# Shaping a nanobody against an IgLON5 domain

The target is an Ig-like C2-type domain of human IgLON family member 5, a neuronal cell adhesion protein. Its site is a face of β-strands and adjoining loops, where threonines and valines lie among charged side chains.

Target sequence: PARIVNISSPVTVNEGGNVNLLCLAVGRPEPTVTWRQLRDGFTSEGEILEISDIQRGQAGEYECVTHNGVNSAPDSRRVLVTVNYP

The binder is a nanobody of 119 residues, whose CDR loops and framework both meet this face.

Starting sequence: QVQLAETGGGLVQPGGARTLSCAASESLLNVIFMGWYRQAPGKPRELVAEIYSDGNIRYGDSLKGRFTISRDNAANTVNLQMNNLAPEDTALYYCNAMYFEGGRHKNYWGQGTQVTVSS

Structure prediction before any mutation:
Amino acid sequence: PARIVNISSPVTVNEGGNVNLLCLAVGRPEPTVTWRQLRDGFTSEGEILEISDIQRGQAGEYECVTHNGVNSAPDSRRVLVTVNYP
Amino acid sequence: QVQLAETGGGLVQPGGARTLSCAASESLLNVIFMGWYRQAPGKPRELVAEIYSDGNIRYGDSLKGRFTISRDNAANTVNLQMNNLAPEDTALYYCNAMYFEGGRHKNYWGQGTQVTVSS
């Protein structure tokens, strides 16, 4: 089954900055990885989520969701993104 | 591929209750999570409630325990019971589901159903 083996640490960034979140999963068959912003349901497919010019509304928990079709439960982990602004 | 159809919206008085239902065109056995978001005019969309394949439930922060989500796998539906409604709950309520299909995560949204709470 799919299992997350490496994921970005929590991130603090100033508003207008850039954020990259990485989520690496292993399993056979090769897992599918999707990032989601938990607050508003935005999703992005792939191991890397890139956020340019991050705004305060994009702060919050992000979730990496992985699945490869083995068993019914995905593996998932959450990463907190904090956005500083004046 | 997957179609999500929301029903149950409408006009309701403050303090009232309403149940929203979302019917999926495909079995929920391949669903990763399914639930509800809402968007009030001029505000960003926000999570209301969602239920994961393992039964874990997440509720949005602003609901104060007034809403309950449930899933009916036989009917392919997810239902949202809303109690003690206030004008602040007026919004377009969207069904959202993520499926694992064909080796991919596929994220689906419904068209939304309007709930209007008028004083």
């Amino acid at each position: 089954p799919a299992r997350i083996v490496n994921i970005s640490s929590p991130v603090t960034v100033n508003e207008g900055g850039n954020v990259n979140l990485l989520c690496l999963a292993v399993g056979r068959p090769e897992p599918t990885v999707t990032w989601r912003q938990l607050r508003d349901g935005f999703t992005s497919e792939g191991e890397i989520l890139e956020i340019s010019d991050i705004q305060r509304g994009q702060a919050g928990e992000y979730e990496c969701v992985t699945h490869n079709g083995v068993n019914s439960a995905p593996d998932s982990r959450r990463v907190l993104v904090t956005v500083n602004y004046p | 591929q997957v179609q999500l159809a929301e029903t149950g919206g409408g006009l309701v008085q403050p303090g009232g209750a309403r149940t929203l239902s979302c019917a999926a065109s495909e079995s929920l056995l391949n669903v990763i999570f399914m639930g509800w978001y809402r968007q009030a005019p001029g505000k960003p969309r926000e999570l209301v409630a969602e239920i994961y394949s393992d039964g874990n439930i997440r509720y949005g922060d602003s609901l104060k325990g007034r809403f309950t989500i449930s899933r009916d796998n036989a009917a392919n539906t997810v239902n949202l019971q809303m109690n003690n409604l206030a004008p602040e709950d007026t919004a377009l309520y969207y069904c959202n589901a993520m499926y694992f299909e064909g080796g991919r995560h596929k994220n689906y949204w419904g068209q939304g159903t309007q709930v209007t709470v008028s004083s």

Numbering is sequential along each chain and follows no antibody scheme. All structures here are predicted, and the binding outcomes are computed from them, not measured. Each mutant is made from, and compared with, the best design so far, called the parent. Changes are always in the binder.

## CDR3 and CDR2 on the strand face

Problem: In what direction, if any, would Gly103 to Leu with Arg104 to Phe, both in CDR3, move predicted binding?

Solution: Downward. In the parent, the backbone of Gly103 hydrogen-bonds to target Thr32, and Arg104 forms a salt bridge with target Glu45. The mutant cannot be placed reliably on the target. Leucine restricts a flexible backbone and phenylalanine removes a charge, but this pairing cannot show which matters. Neither is kept.

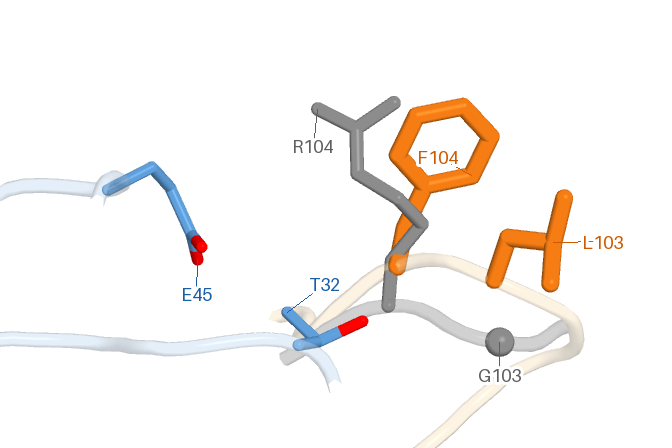
Gly103 to Leu and Arg104 to Phe near Thr32 and Glu45, with old side chains gray, new ones orange and target residues blue. The close-ups each come from a single predicted structure, whose polar contacts are dashed; the text follows the consensus of the predictions, so the two can differ.

Problem: Does Ser53 to Asn with Arg58 to Lys, both in CDR2, disrupt the predicted association?

Solution: Yes, severely. Ser53 only grazes target Ala73 and Pro74. Arg58 rests on target Leu38 and pairs with Glu61, although the like-charged Arg78 is close. The mutant has no dependable pose, so contacts cannot explain the loss or assign it to either change. The parent stays.

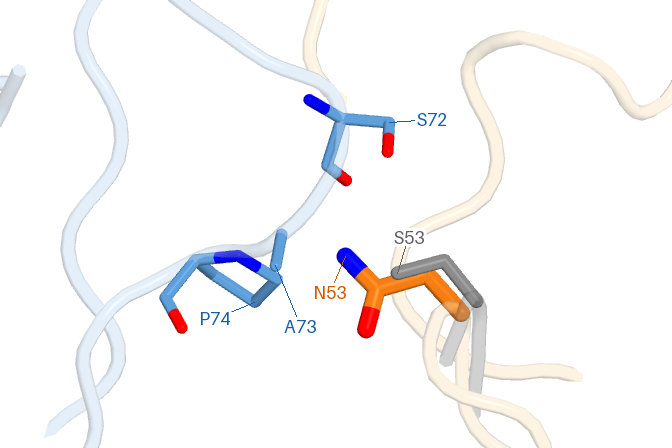
Ser53 to Asn beside target Ser72, Ala73 and Pro74, with the mutant laid onto the parent's pose.

Problem: Give a verdict on Tyr52 to Trp in CDR2: tighter, looser or the same predicted binding?

Solution: Tighter. Tyrosine hydrogen-bonds to target Arg36 and Glu63 and leans against the latter. Tryptophan gives up those bonds but spreads across Glu63, Val65, Pro74 and Ser76. Covering this partly nonpolar patch with a broad ring appears to be worth more than the hydroxyl's bonds. Trp52 is carried forward.

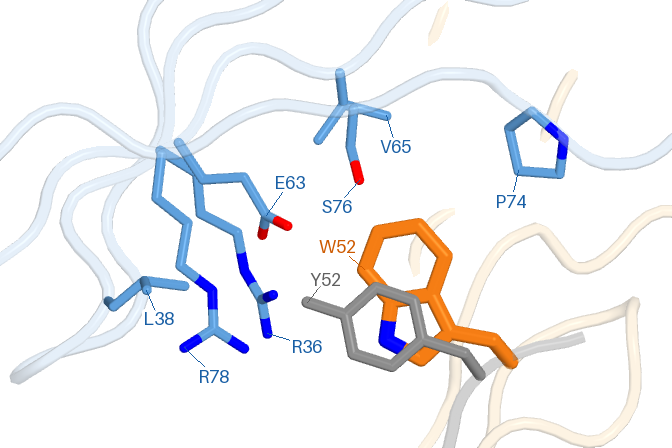
Tyr52 to Trp among target Arg36, Glu63, Val65, Pro74 and Ser76.

## Around target Arg36, Glu45 and the neighbouring loops

Problem: Does Phe33 to Val in CDR1, with Arg104 to Lys, leave predicted binding unchanged?

Solution: No, it goes down sharply. Phe33 lies against target Arg36, which the short valine hardly reaches. Lys104 loses the salt bridge to Glu45 and just brushes target Thr32. The binder's framework suffers too: Tyr37 and Arg45 lose their hydrogen bonds to the backbone of target Leu38 and Asp40, respectively. Both changes are dropped.

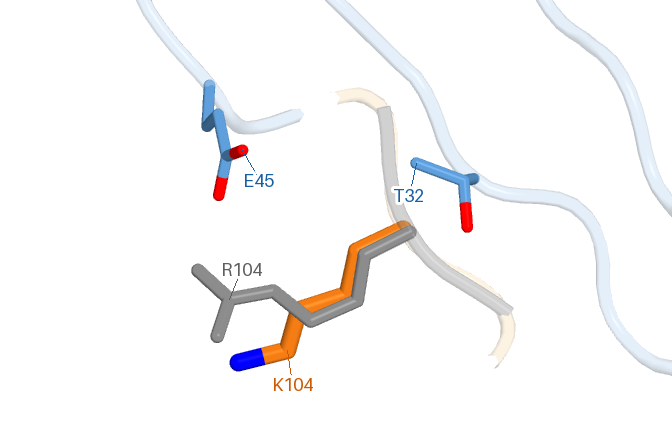
Arg104 to Lys, one of this mutant's two changes, with target Thr32 and Glu45.

Problem: Which way, if any, would Arg104 to Lys alone move predicted binding?

Solution: No direction; it stays about level. Again the bridge to target Glu45 gives way to a faint touch on Thr32, so that bridge seems dispensable. This points to Val33 as the likely cause of the previous mutant's loss. The parent keeps Arg104.

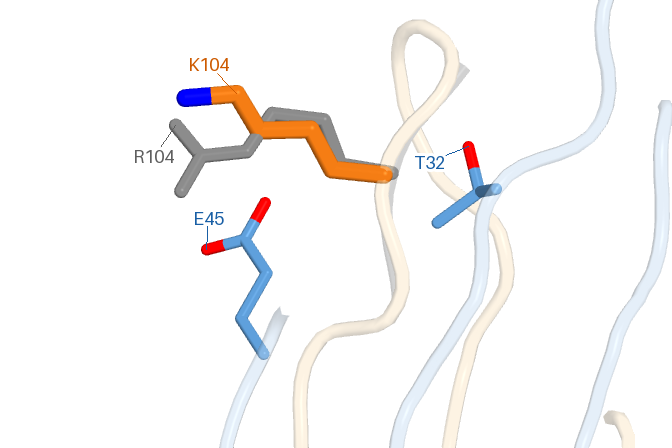
Arg104 to Lys on its own, near target Thr32 and Glu45.

Problem: Does Ser53 to Asp disrupt the modelled association?

Solution: Yes, association is disrupted. Aspartate presses on target Pro74, which serine only skims, and framework Arg45 gains contact with target Asp40. More contact need not help: a carboxylate against a proline ring may shed water without finding a partner for its charge. Ser53 remains.

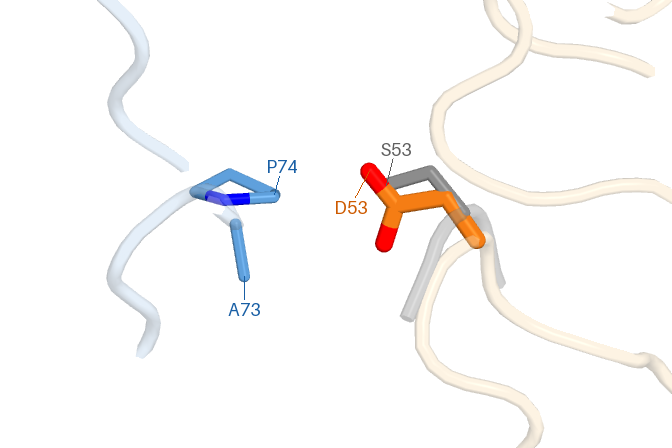
Ser53 to Asp next to target Ala73 and Pro74.

Problem: Give a verdict on Phe100 to Tyr in CDR3: is predicted binding tighter, looser or the same?

Solution: About the same. Both rings sit on target His67, Asn68 and Gly69, and tyrosine adds a hydrogen bond to the Asn68 backbone. That bond may simply replace one with water, for little net gain. Phe100 is retained.

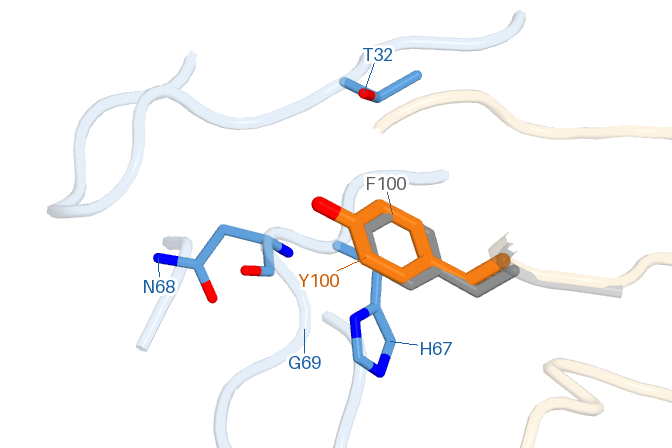
Phe100 to Tyr against target His67, Asn68 and Gly69.

Problem: Does Arg104 to Asn leave predicted binding unchanged?

Solution: Yes, essentially. Asparagine loses the bridge to target Glu45 and barely reaches Thr32, while framework Arg45 settles against target Asp40. Since a neutral residue serves as well as lysine or arginine, position 104 apparently needs no positive charge. The parent stands.

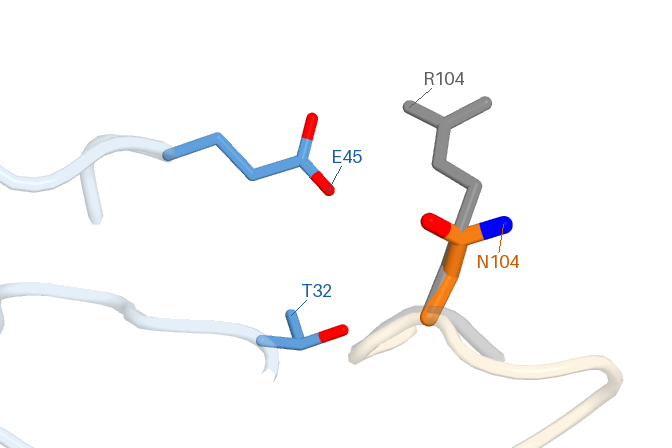
Arg104 to Asn with target Thr32 and Glu45.

Problem: In what direction, if any, would Glu50 to Gln in CDR2 move predicted binding?

Solution: Steeply downward. Glu50 forms a salt bridge with target Arg36. Glutamine has nearly the same shape but no charge, and the binder adopts a different pose, in which Gln50 hydrogen-bonds to target Asn6. Unlike the bridge at position 104, this one seems to anchor the binder. Glu50 stays.

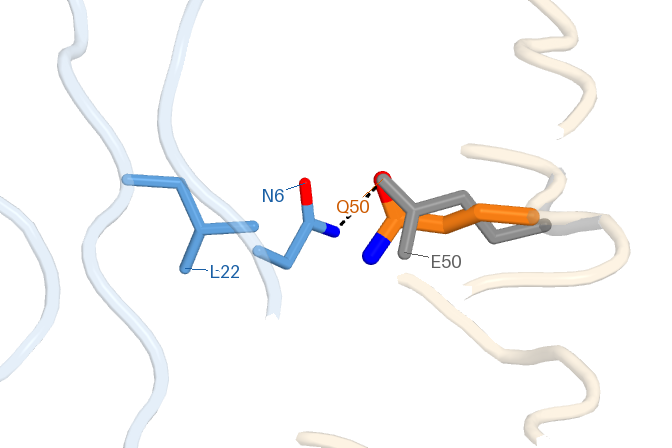
Glu50 to Gln near target Asn6 and Leu22, with the parent laid onto the mutant's pose.

## Target Thr43 and the CDR2 flank

Problem: Does Asn107 to Lys in CDR3 disrupt the predicted association?

Solution: Yes, badly. Asn107 hydrogen-bonds to target Thr43. Lysine keeps that bond, lies along Thr43 and also bonds to the backbone of target Gly41, so the contacts do not explain the drop. An extra positive charge on a face bearing Arg36 is one possible cause. The change is discarded.

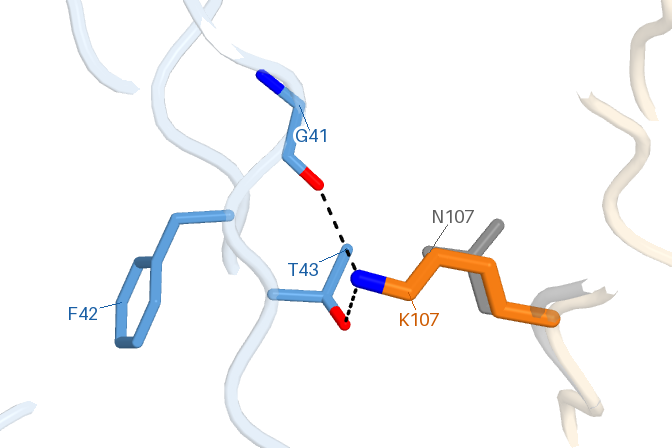
Asn107 to Lys beside target Gly41, Phe42 and Thr43.

Problem: Give a verdict on Asp54 to Ser in CDR2 with Asn96 to Thr in CDR3: tighter, looser or the same in the prediction?

Solution: Much looser. In the parent, Asp54 contacts target Ala73, and Asn96 lightly touches target Arg36. No trustworthy pose emerges for the mutant. Either residue might support its loop's shape, but their effects cannot be separated. Neither change is adopted.

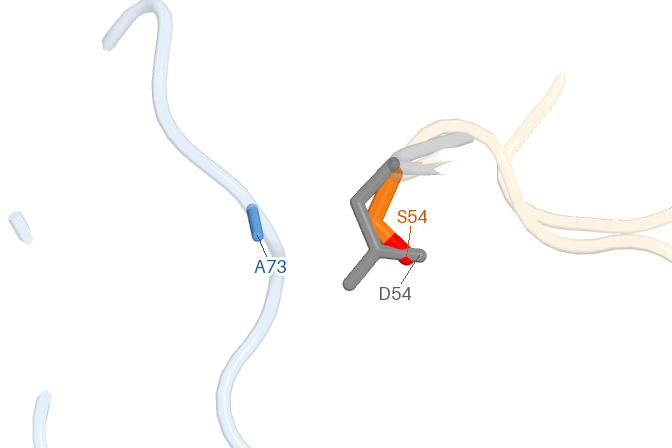
Asp54 to Ser near target Ala73, with the mutant laid onto the parent's pose.

Problem: Does Asn107 to Tyr leave predicted binding unchanged?

Solution: Yes, near enough. Tyrosine trades the hydrogen bond to target Thr43 for packing on that residue and a bond to the Gly41 backbone. There is evidently room for a large side chain, which makes charge a likelier fault than size for lysine. The parent keeps Asn107.

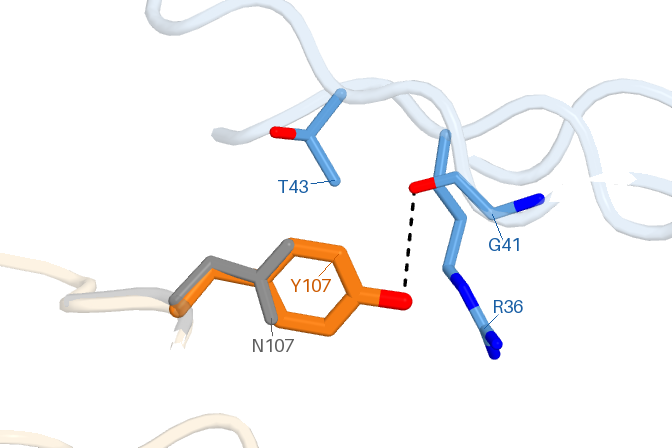
Asn107 to Tyr with target Arg36, Gly41 and Thr43.

Problem: Which way, if any, would Phe33 to Leu with Ser53 to Asn move predicted binding?

Solution: Downward. Leucine still contacts target Arg36, now joined by binder Met98, but framework Tyr37 loses its bond to the backbone of target Leu38. Asn53 brushes target His67 and Ala73 as well as Pro74. The same Tyr37 bond disappears in the Val33 mutant, hinting that phenylalanine helps seat the framework, though Asn53 could share the blame. Both are dropped.

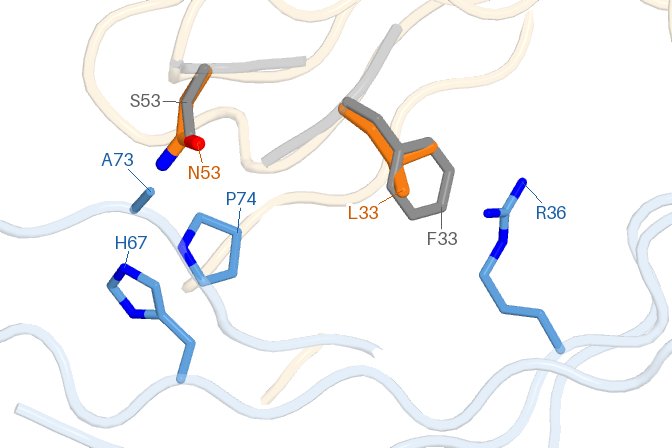
Phe33 to Leu and Ser53 to Asn with target Arg36, His67, Ala73 and Pro74.

Problem: Does Arg58 to Leu disrupt the modelled association?

Solution: Yes, it weakens. In the current parent, Arg58 pairs with target Glu63 while lying near Arg36 and Arg78. Leucine removes the like-charge crowding and packs against target Leu38 and Arg78, but forfeits the salt bridge. The attraction to Glu63 seems to outweigh the repulsion, and Arg58 remains.

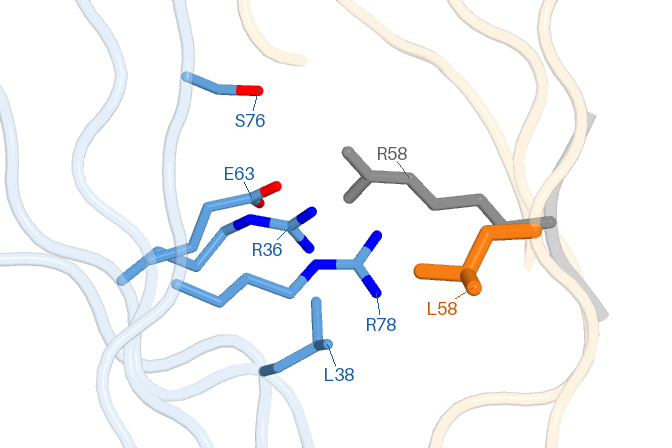
Arg58 to Leu among target Arg36, Leu38, Glu63 and Arg78.

## The threonine and valine patch and its surroundings

Problem: Give a verdict on His105 to Gln in CDR3: tighter, looser or the same predicted binding?

Solution: Tighter. Histidine covers target Thr32, Val33, Thr34, Val65 and Thr66, and hydrogen-bonds to Thr34. Glutamine keeps that bond and the Val65 contact, adding bonds to the Thr32 side chain and the backbones of Thr32 and Val65. Binder Gly103 loses its own bond to Thr32. A flexible amide that both donates and accepts probably suits these polar groups better than a rigid ring. Gln105 joins Trp52 in the parent.

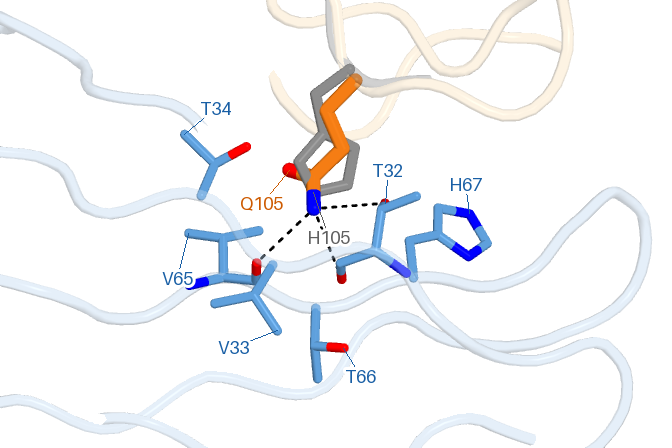
His105 to Gln over target Thr32, Val33, Thr34, Val65 and Thr66.

Problem: Does Phe33 to Tyr leave predicted binding unchanged?

Solution: No, it goes far down. Phenylalanine rests on target Arg36, whereas the mutant yields no reliable complex to inspect. Only a hydroxyl is added, so this spot may lack the room or the polar partner for it. Phe33 stays.

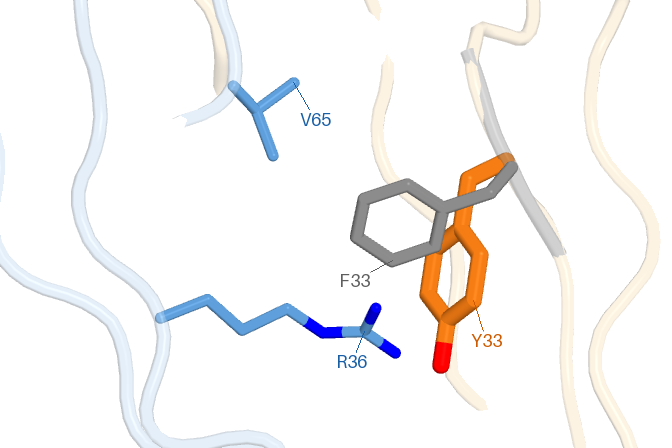
Phe33 to Tyr near target Arg36 and Val65, with the mutant laid onto the parent's pose.

Problem: In what direction, if any, would Ile57 to Leu in CDR2 move predicted binding?

Solution: No direction; it stays put. Neither residue makes lasting contact with the target, so exchanging these similar hydrophobic side chains has little to act on. Ile57 is retained.

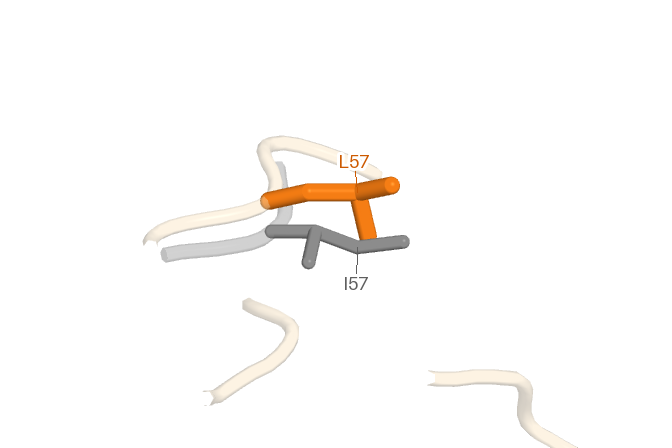
Ile57 to Leu, with no target residue close enough to be drawn.

Problem: Does Met98 to Leu with Asn107 to His, both in CDR3, disrupt the predicted association?

Solution: No, association is promoted. In this parent, Met98 and Asn107 both rest on target Thr43. Leu98 turns instead to target Val65, a natural hydrophobic partner, which Gln105 no longer packs against. His107 both lies on Thr43 and hydrogen-bonds to it. Each may now have a better-matched partner, but neither can be credited alone. Both changes are kept.

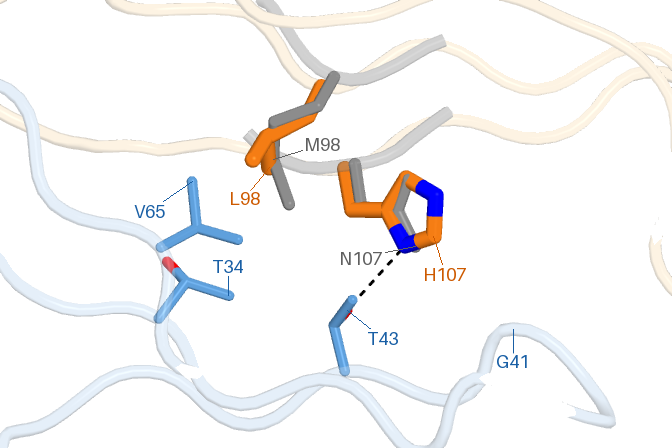
Met98 to Leu and Asn107 to His with target Thr34, Gly41, Thr43 and Val65.

## What the target wants

The best design overall carries Tyr52 to Trp, Met98 to Leu, His105 to Gln and Asn107 to His. Its modelled interface is confident, and it is predicted to bind far better than the starting nanobody.

Final sequence: QVQLAETGGGLVQPGGARTLSCAASESLLNVIFMGWYRQAPGKPRELVAEIWSDGNIRYGDSLKGRFTISRDNAANTVNLQMNNLAPEDTALYYCNALYFEGGRQKHYWGQGTQVTVSS

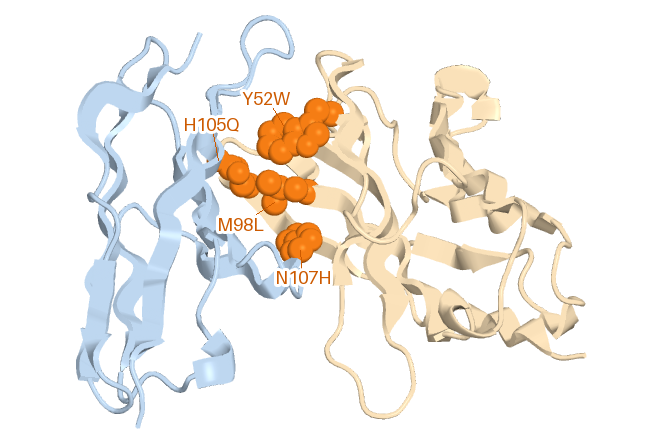
The whole final complex, with the target pale blue, the binder pale orange and the side chains that differ from the start as orange spheres.

The predictions favor a binder that meets target Arg36 with a negative charge at position 50 and phenylalanine at 33, and pairs target Glu63 with arginine at 58. They favor a broad ring at 52, over target Val65 and Pro74, and an amide at 105 that bonds to target Thr32, Thr34 and the Val65 backbone. Leucine at 98 and histidine at 107 are favored as a pair. Framework Tyr37, Arg45 and Trp109 hold the target loop from Leu38 to Gly41, though no mutant tests them directly.

There is latitude at position 104, which accepts lysine or asparagine, at 100, which takes phenylalanine or tyrosine, and at 57, which tolerates leucine. The predictions argue against neutralizing Glu50, replacing Phe33 even with tyrosine, and placing aspartate at 53, leucine at 58 or lysine at 107. On this face, they reward contacts whose chemistry matches the target more than added contact as such.